Scientist: The target is a HIT domain-containing protein from an Actinomycetes bacterium, and the binder is a nanobody.

The target sequence is: MLAREGEHVAKGDGFVAIRDINPQADVHLLVLPERHVDTFRDVSAFTPDESSRMLAFIADTARQAGLEDYRVIVNAGAGAGQTVFHLHWHILGWTGGDAPGMVGV

The starting binder is: QVQLVESGGGLVQPGGSLRLSCAASGFTISDAGMGWYRQAPGKQRELVARFLSPESTSYADSVKGRFTISGDNAKNTVYLQMNSLKPEDTAVYYCNAILLWYGGEWSLQQYWGQGTQVTVSS

A model of the two together, with the target as the first chain:
């Protein structure tokens, strides 16, 4: 059985946002650098400017998705739940109520 | 086009070993999250092992210490070494790949192989 693909939601300044194929919230987006970085452990290779742009892009993506309150999660490594070998941040929003205590990303 | 081809399943006695292979084409396994899932009759498909790199793997509790996932970048193949097999390991085993890039675009992609049967029986 072949899986379905995602689609990009936003792109700019070296970053992209796409939809998760198995959403765990009412809004579930992934933000990732266009250049290949394996895990969060490798962010020390970013310049301060690159790191600042990444954080700004995450926040702007949540805002453009209409989220006022949201959760941002990064999993570093397979044991922590990382499922694809490219650094990505989960943005999770719940439009029908408060966020749950735990999510399975 | 992406393909995942599993092999190495079969019938084995309890305590025995099998090595499953998943040959990938259409992408490079080092750019993906690779994994093995299994599905026994009447049960939901469950994650058995995930491989991101030699240093980043995970296993279901039921197989820890018995199963080992590994990759060979030169052959573009992921393996599942299954030791000390038990009847409860009987299932169809599926290879899985997750990609974030395909066809010149950012696109979250998930692919499955056709599966290989593992039967552990006296």
């Amino acid at each position: 059985m072949l899986a379905r693909e995602g689609e990009h939601v936003a792109k700019g300044d070296g970053f992209v946002a796409i939809r998760d194929i198995n959403p765990q919230a009412d809004v579930h987006l992934l933000v990732l650098p266009e250049r290949h970085v394996d895990t969060f452990r490798d962010v020390s290779a970013f310049t301060p400017d690159e790191s600042s742009r990444m954080l700004a892009f995450i926040a702007d993506t949540a805002r453009q998705a209409g989220l006022e309150d949201y959760r941002v999660i990064v999993n570093a490594g397979a044991g922590a739940g990382q499922t694809v070998f490219h650094l990505h941040w989960h943005i999770l929003g719940w439009t029908g109520g408060d966020a749950p205590g735990m999510v399975g990303v | 086009q992406v393909q995942l081809v599993e092999s190495g399943g079969g019938l084995v006695q309890p305590g025995g070993s099998l090595r499953l292979s998943c040959a990938a084409s259409g992408f490079t396994i080092s750019d993906a999250g690779m994994g093995w899932y299994r599905q026994a009759p009447g049960k939901q498909r469950e994650l058995v092992a995930r491989f991101l790199s030699p240093e980043s793997t995970s296993y279901a509790d039921s197989v820890k210490g018995r199963f080992t996932i590994s990759g060979d970048n030169a052959k573009n193949t992921v393996y599942l070494q299954m030791n000390s097999l038990k009847p409860e390991d009987t299932a169809v085993y599926y290879c899985n790949a997750i990609l974030l890039w395909y066809g010149g675009e950012w696109s979250l992609q998930q692919y499955w192989g056709q599966g290989t049967q593992v039967t552990v029986s006296s």

Where is the site?

Colleague: It spans hydrophobic target strand residues such as V16, I18 and L32, nearby loops, and the stretch from G77 to H86. The binder meets it with its CDR2 and CDR3 loops. Numbering is sequential along each chain, without an antibody scheme. All structures and outcomes here are unverified computed predictions, not measurements.

Scientist: Do the binder substitutions L52Y and S107R leave affinity intact?

Colleague: No, predicted affinity drops. In CDR2, L52 rests against target G77, A78 and Q82 through F85, whereas Y52 meets target H36 in a different pose. CDR3 position 107 only grazes the target either way. Tyrosine may be too bulky for the leucine's place, though neither substitution is tested alone.

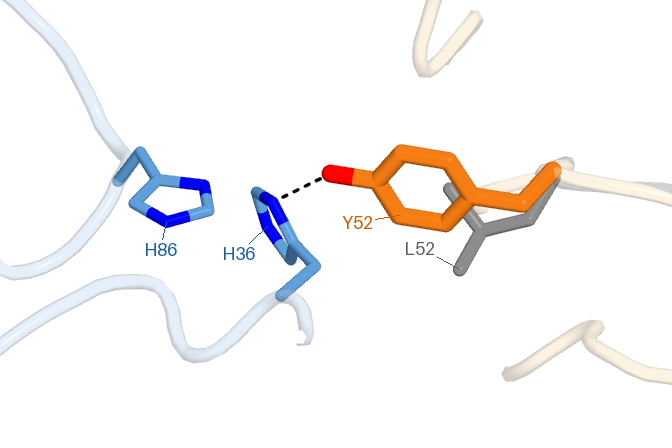
L52Y near target H36 and H86, with the binders overlaid, the old side chain gray, the new one orange and target residues blue. These views use one predicted model apiece and draw its polar contacts as dashes; the text follows the consensus of the predictions, so the two can differ.

Scientist: Could L100N with Q109V weaken the interaction?

Colleague: Yes, it is predicted to weaken greatly. In CDR3, L100 contacts target L32, V84 and H86, while Q109 has no steady partner. The candidate has no reliable pose, but polar asparagine plausibly suits that largely hydrophobic patch poorly.

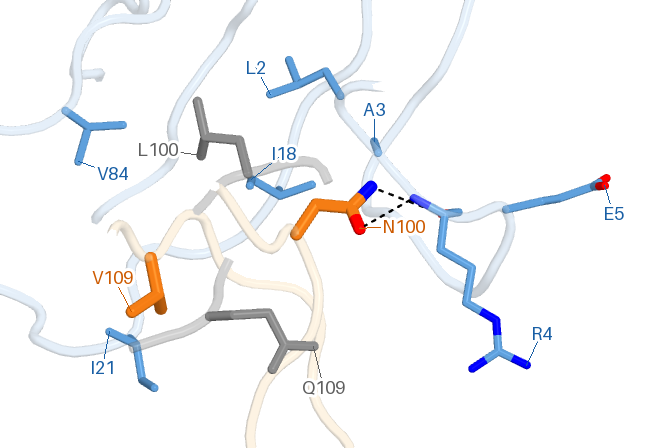
L100N and Q109V, with target residues including I18, I21 and V84.

Scientist: Estimate whether L52F with S58N improves, impairs or maintains binding.

Colleague: It is expected to impair binding. Both original CDR2 residues lie against target A78, and both replacements are larger. Crowding is possible, but the candidate's placement is too uncertain to show it.

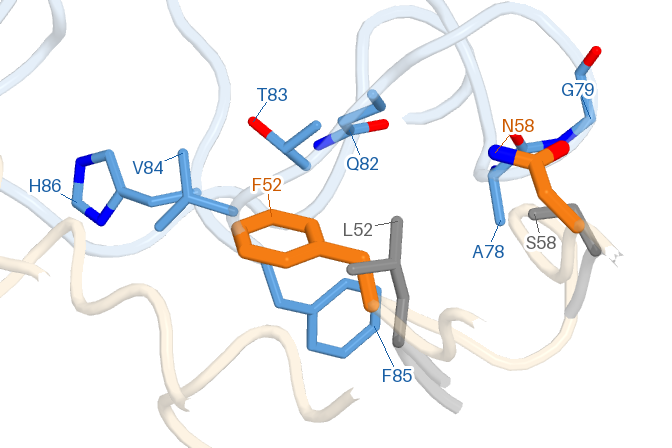
L52F and S58N overlaid near target A78, G79 and Q82 through H86.

Scientist: Tell me whether S56G with Y111S improves affinity.

Colleague: No, computed affinity drops. In CDR2, S56 hydrogen-bonds to the backbone of target A78, while Y111 in CDR3 makes no lasting contact. Glycine removes the hydroxyl and may loosen the loop, although no dependable pose confirms this.

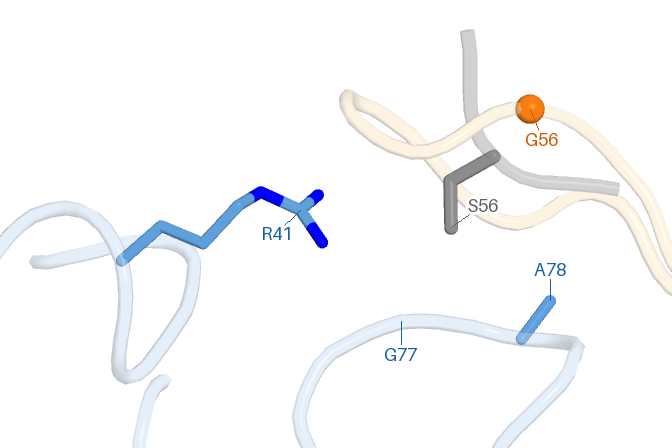
S56G overlaid near target R41, G77 and A78.

Scientist: Does affinity stay intact with W106I and L108W?

Colleague: No, predicted affinity falls sharply. In CDR3, W106 covers target V16, L32, E34 and H86 and hydrogen-bonds to E34. Binder L108 touches target D20 and I21 and shares a backbone hydrogen bond with target G6. The new contacts are unresolved, but a tryptophan at 108 apparently cannot make up for the one removed.

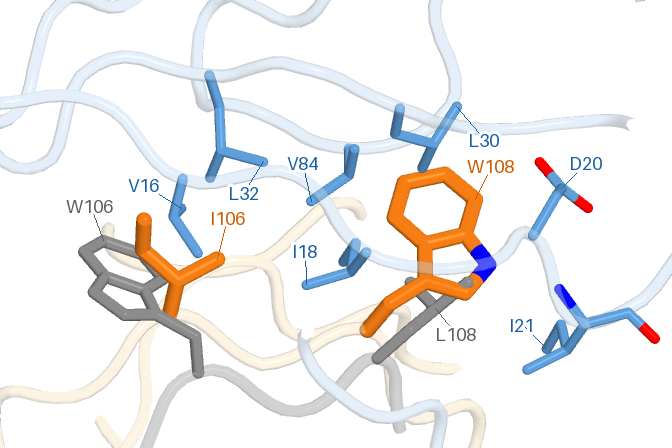
W106I and L108W overlaid near target V16, I18, I21 and L32.

Scientist: Could D31R with L100F weaken binding?

Colleague: Yes, weaker binding is predicted, with no clear pose. D31 in CDR1 has no stable target contact. Phenylalanine keeps position 100 hydrophobic, but its rigid ring may fit target L32, V84 and H86 less well. The charge reversal at 31 could also contribute.

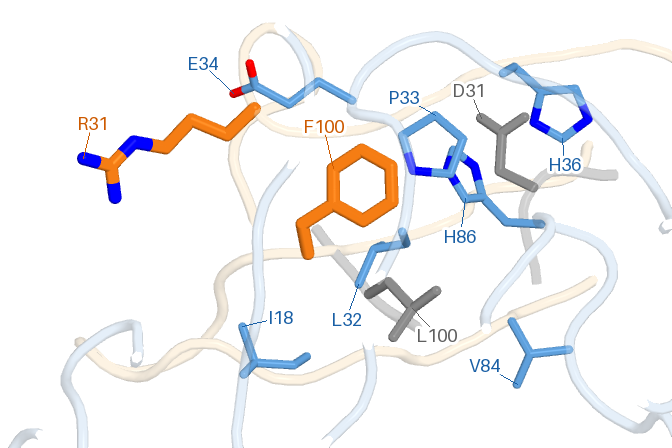
L100F and D31R, with target residues including L32, V84 and H86.

Scientist: What is your estimate for A32P with S56R: better, worse or similar binding?

Colleague: Worse, by prediction. A32 in CDR1 only brushes target F85, and binder S56 bonds to target A78. Proline restricts the backbone and arginine needs much more room than serine, but without a trustworthy pose either explanation is tentative.

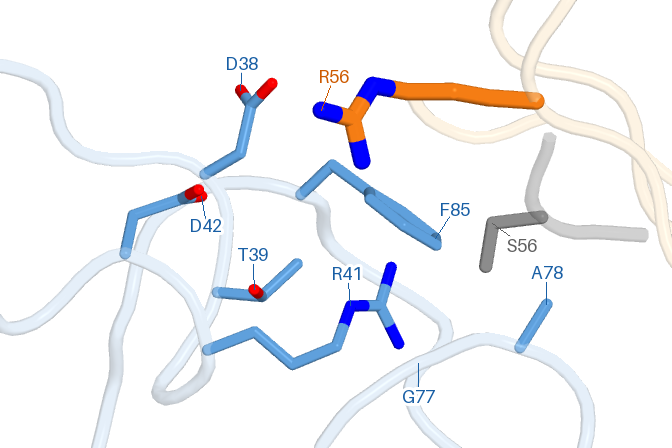
S56R near target R41, G77, A78 and F85.

Scientist: Can you tell me whether Y102R with S107R improves affinity?

Colleague: Yes, predicted affinity improves. In CDR3, Y102 has no steady contact, whereas R102 hydrogen-bonds to the backbone of target E34. Arginine's reach and hydrogen-bond donors suit a backbone carbonyl, which may explain the gain. Position 107 stays peripheral, brushing target E7 and I18 instead of E5 and G6. This candidate becomes the parent sequence, on which further substitutions are made.

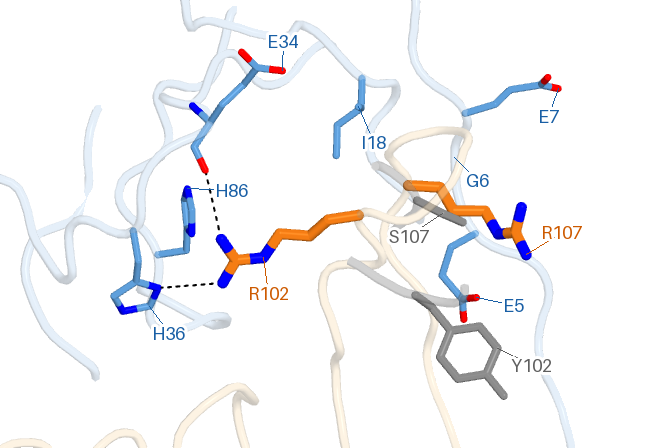
Y102R and S107R near target E7, I18, E34 and H36.

Scientist: Do L52K and S58G leave affinity intact?

Colleague: No, modelled affinity drops. Binder L52 contacts target A78 and Q82 through F85, but K52 keeps only F85. Binder G58 merely skims target A78, where serine sat snugly, and binder S53 loses target F85. A new backbone hydrogen bond between binder T57 and target G79 apparently does not repay the lost packing.

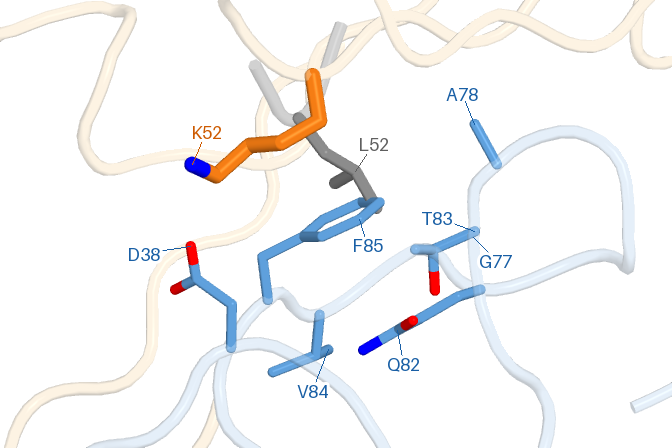
L52K near target A78 and Q82 through F85.

Scientist: Might A32Y with W106N weaken the interaction?

Colleague: Yes, a large loss is predicted, and the candidate cannot be placed reliably. Binder A32 has no regular partner in the parent sequence, while W106 lies across target V16, L32 and E34. Small, polar asparagine probably cannot replace that broad ring.

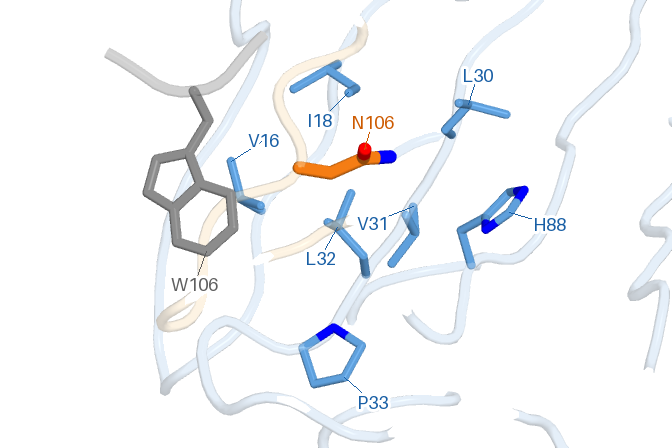
W106N overlaid near target V16, I18, L30 and L32.

Scientist: Estimate how T57I with L100S affects binding.

Colleague: It is expected to impair binding severely. T57 in CDR2 hardly reaches target A78 and G79, while binder L100 sits against target L32 and H86. No convincing pose emerges, but serine, like asparagine earlier, would take hydrophobic surface away from position 100.

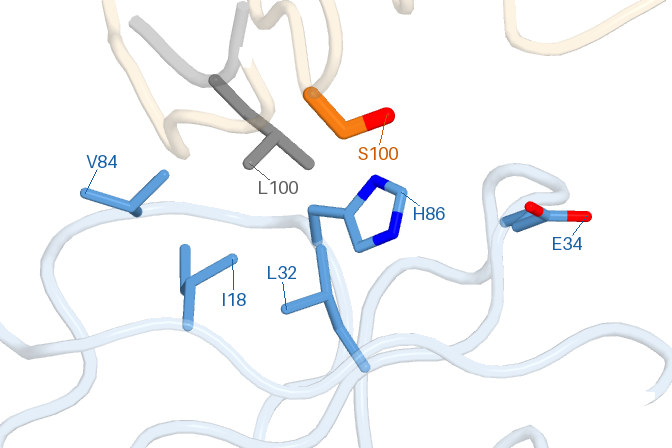
L100S near target L32, V84 and H86.

Scientist: Does L52Y with W106G improve affinity?

Colleague: No, computed affinity drops steeply. Glycine removes the entire side chain facing target V16, L32 and E34, while tyrosine enlarges the one facing target A78 and Q82 through F85. Both loops may lose their fit, though the new arrangement is uncertain.

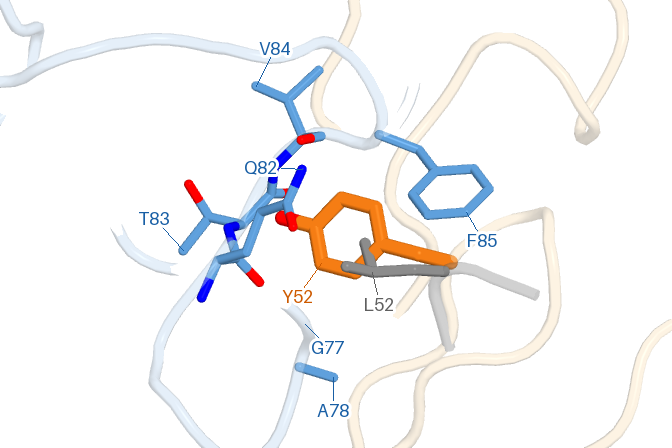
L52Y overlaid near target G77, A78 and Q82 through F85.

Scientist: Is affinity preserved with T57L and Y111V?

Colleague: No, predicted affinity is far lower, with no settled pose. Binder T57 only grazes target A78 and G79, and binder Y111 has no consistent contact, so the contacts do not explain this loss.

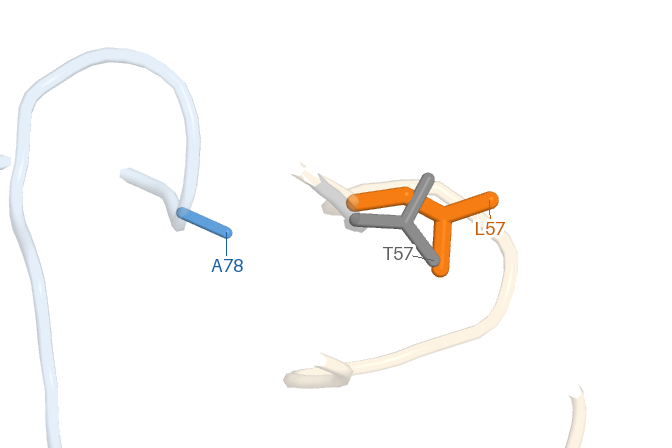
T57L overlaid near target A78.

Scientist: Could L52V with L108Y weaken binding?

Colleague: Yes, it is predicted to weaken greatly. The shorter V52 retains only target F85 of the leucine's partners. Binder position 108 shifts from target I18 and I21 to D20, I21 and L30. Binder S56 gains target F85 as S53 loses it, and binder L100 loses target H86. The disturbed packing seems to outweigh the separation of the like charges on binder E105 and target E7.

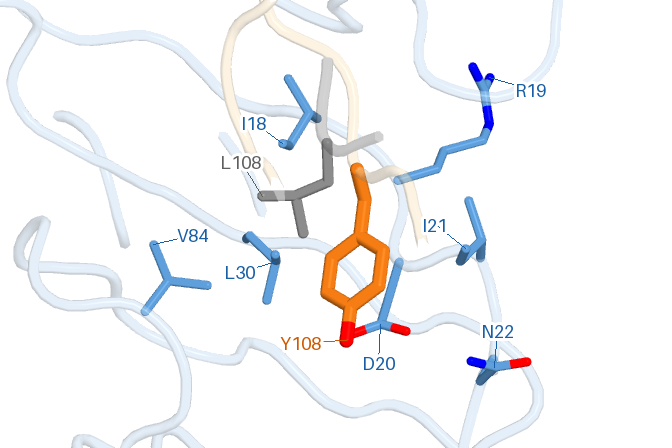
L108Y near target I18, D20, I21 and L30.

Scientist: Would S56N with E105D improve, impair or maintain binding?

Colleague: It is expected to improve binding. Binder N56 keeps the hydrogen bond to the backbone of target A78 and adds contact with target G77 and F85. In CDR3, E105 sits against the similarly negative target E7, whereas the shorter D105 touches and hydrogen-bonds to target H8. Added packing and reduced repulsion could both help, and both substitutions enter the parent sequence.

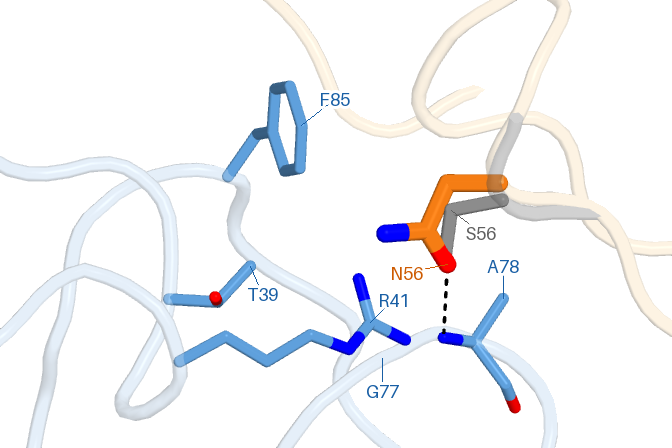
S56N near target G77, A78 and F85.

Scientist: Tell me whether S58K with L108G improves affinity.

Colleague: No, predicted affinity falls sharply. In the parent sequence, S58 hydrogen-bonds to the backbone of target A78. Binder L108 contacts target I18, I21, L30 and V84 and forms a backbone hydrogen bond with target G6. The candidate's pose is unresolved, but glycine would leave that hydrophobic patch uncovered, and lysine may be too long at 58.

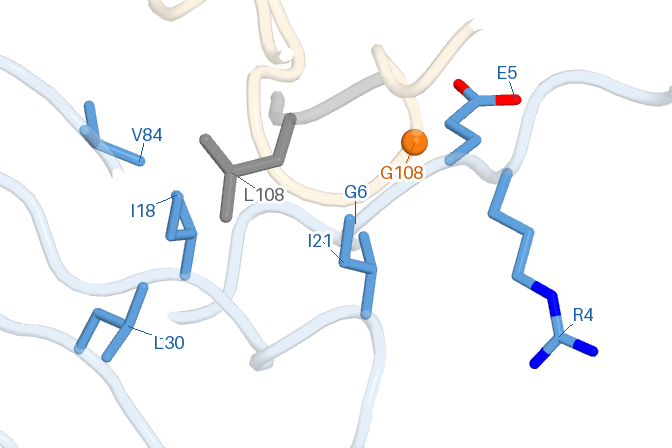
L108G overlaid near target G6, I18, I21, L30 and V84.

Scientist: Do Q110E and Y111V leave affinity intact?

Colleague: Predicted affinity actually increases. In CDR3, Q110 leans on target I21, whereas E110 hydrogen-bonds to target N22, a suitable donor for a carboxylate. Position 111 still has no steady contact, and binder R107 loses a contact with target G6. The new bond may be responsible, though an indirect effect of valine remains possible. Both substitutions join the parent sequence.

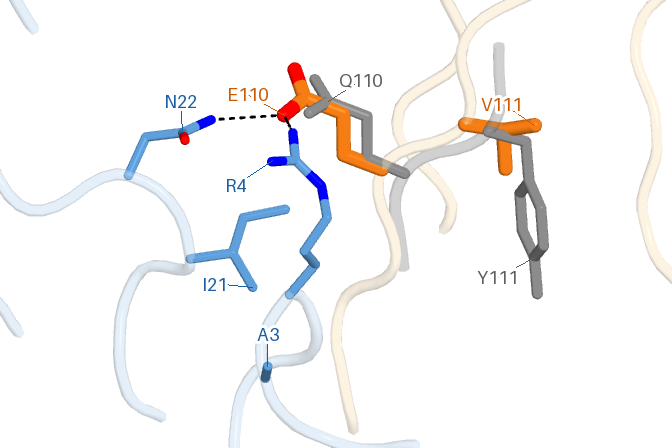
Q110E and Y111V, with target A3, R4, I21 and N22.

Scientist: Could R50Y with L52F weaken the interaction?

Colleague: Yes, the modelled interaction is far weaker. In CDR2, R50 hydrogen-bonds to the backbone of target A78 and touches T83, while binder L52 contacts target A78, Q82, T83 and F85. The candidate takes another pose: Y50 meets target H36, and F52 meets target L2, E34, H36 and H86, with a backbone hydrogen bond to target M1. The original surface may not accommodate the rings.

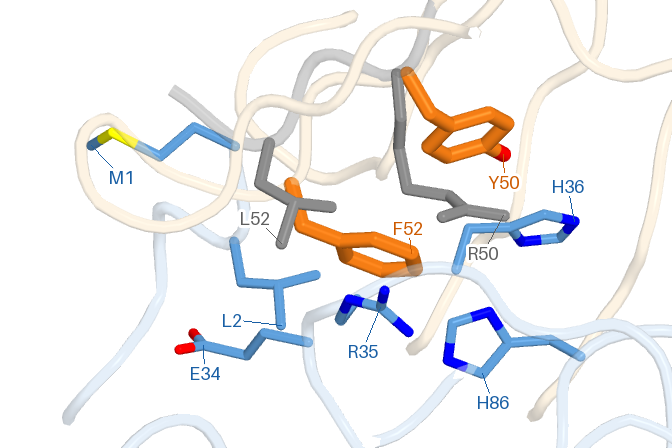
R50Y and L52F, with the binders overlaid, near target M1, L2, E34, H36 and H86.

Scientist: Which design is best overall?

Colleague: The one carrying S56N, Y102R, E105D, S107R, Q110E and Y111V. It is predicted to bind far better than the starting binder, and its interface is modelled with confidence.

Its sequence is: QVQLVESGGGLVQPGGSLRLSCAASGFTISDAGMGWYRQAPGKQRELVARFLSPENTSYADSVKGRFTISGDNAKNTVYLQMNSLKPEDTAVYYCNAILLWRGGDWRLQEVWGQGTQVTVSS

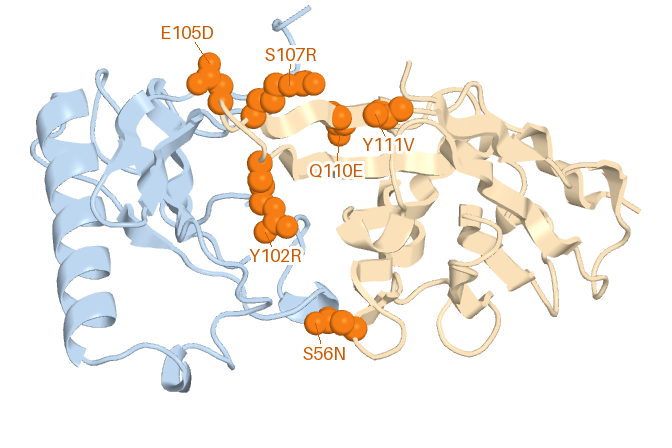
The final complex, with the target pale blue, the binder pale orange and side chains that differ from the start as orange spheres.

Scientist: What does this target want from a binder?

Colleague: The predictions favor closely fitted hydrophobic side chains bordered by hydrogen bonds, although paired substitutions leave each position's share an inference. In CDR2, they favor leucine at 52 against target A78, Q82, T83 and F85, with binder R50, N56 and S58 bonding to the backbone of target A78. In CDR3, they favor leucine at 100 against target L32, V84 and H86, tryptophan at 106 across target V16, L32, E34 and H86, and leucine at 108 against target I18 and I21.

Around that core, they favor arginine at 102, which bonds to target H36 in the final design, glutamate at 110 for target N22, and the shorter aspartate at 105, where glutamate approaches target E7.

They argue against making the leucines polar, smaller or aromatic, shrinking W106, or placing long positive side chains at 56 or 58. Hydrophobicity alone seems insufficient here, since every candidate that replaces binder L52, L100, W106 or L108 is predicted to bind less well, even when the replacement is also hydrophobic.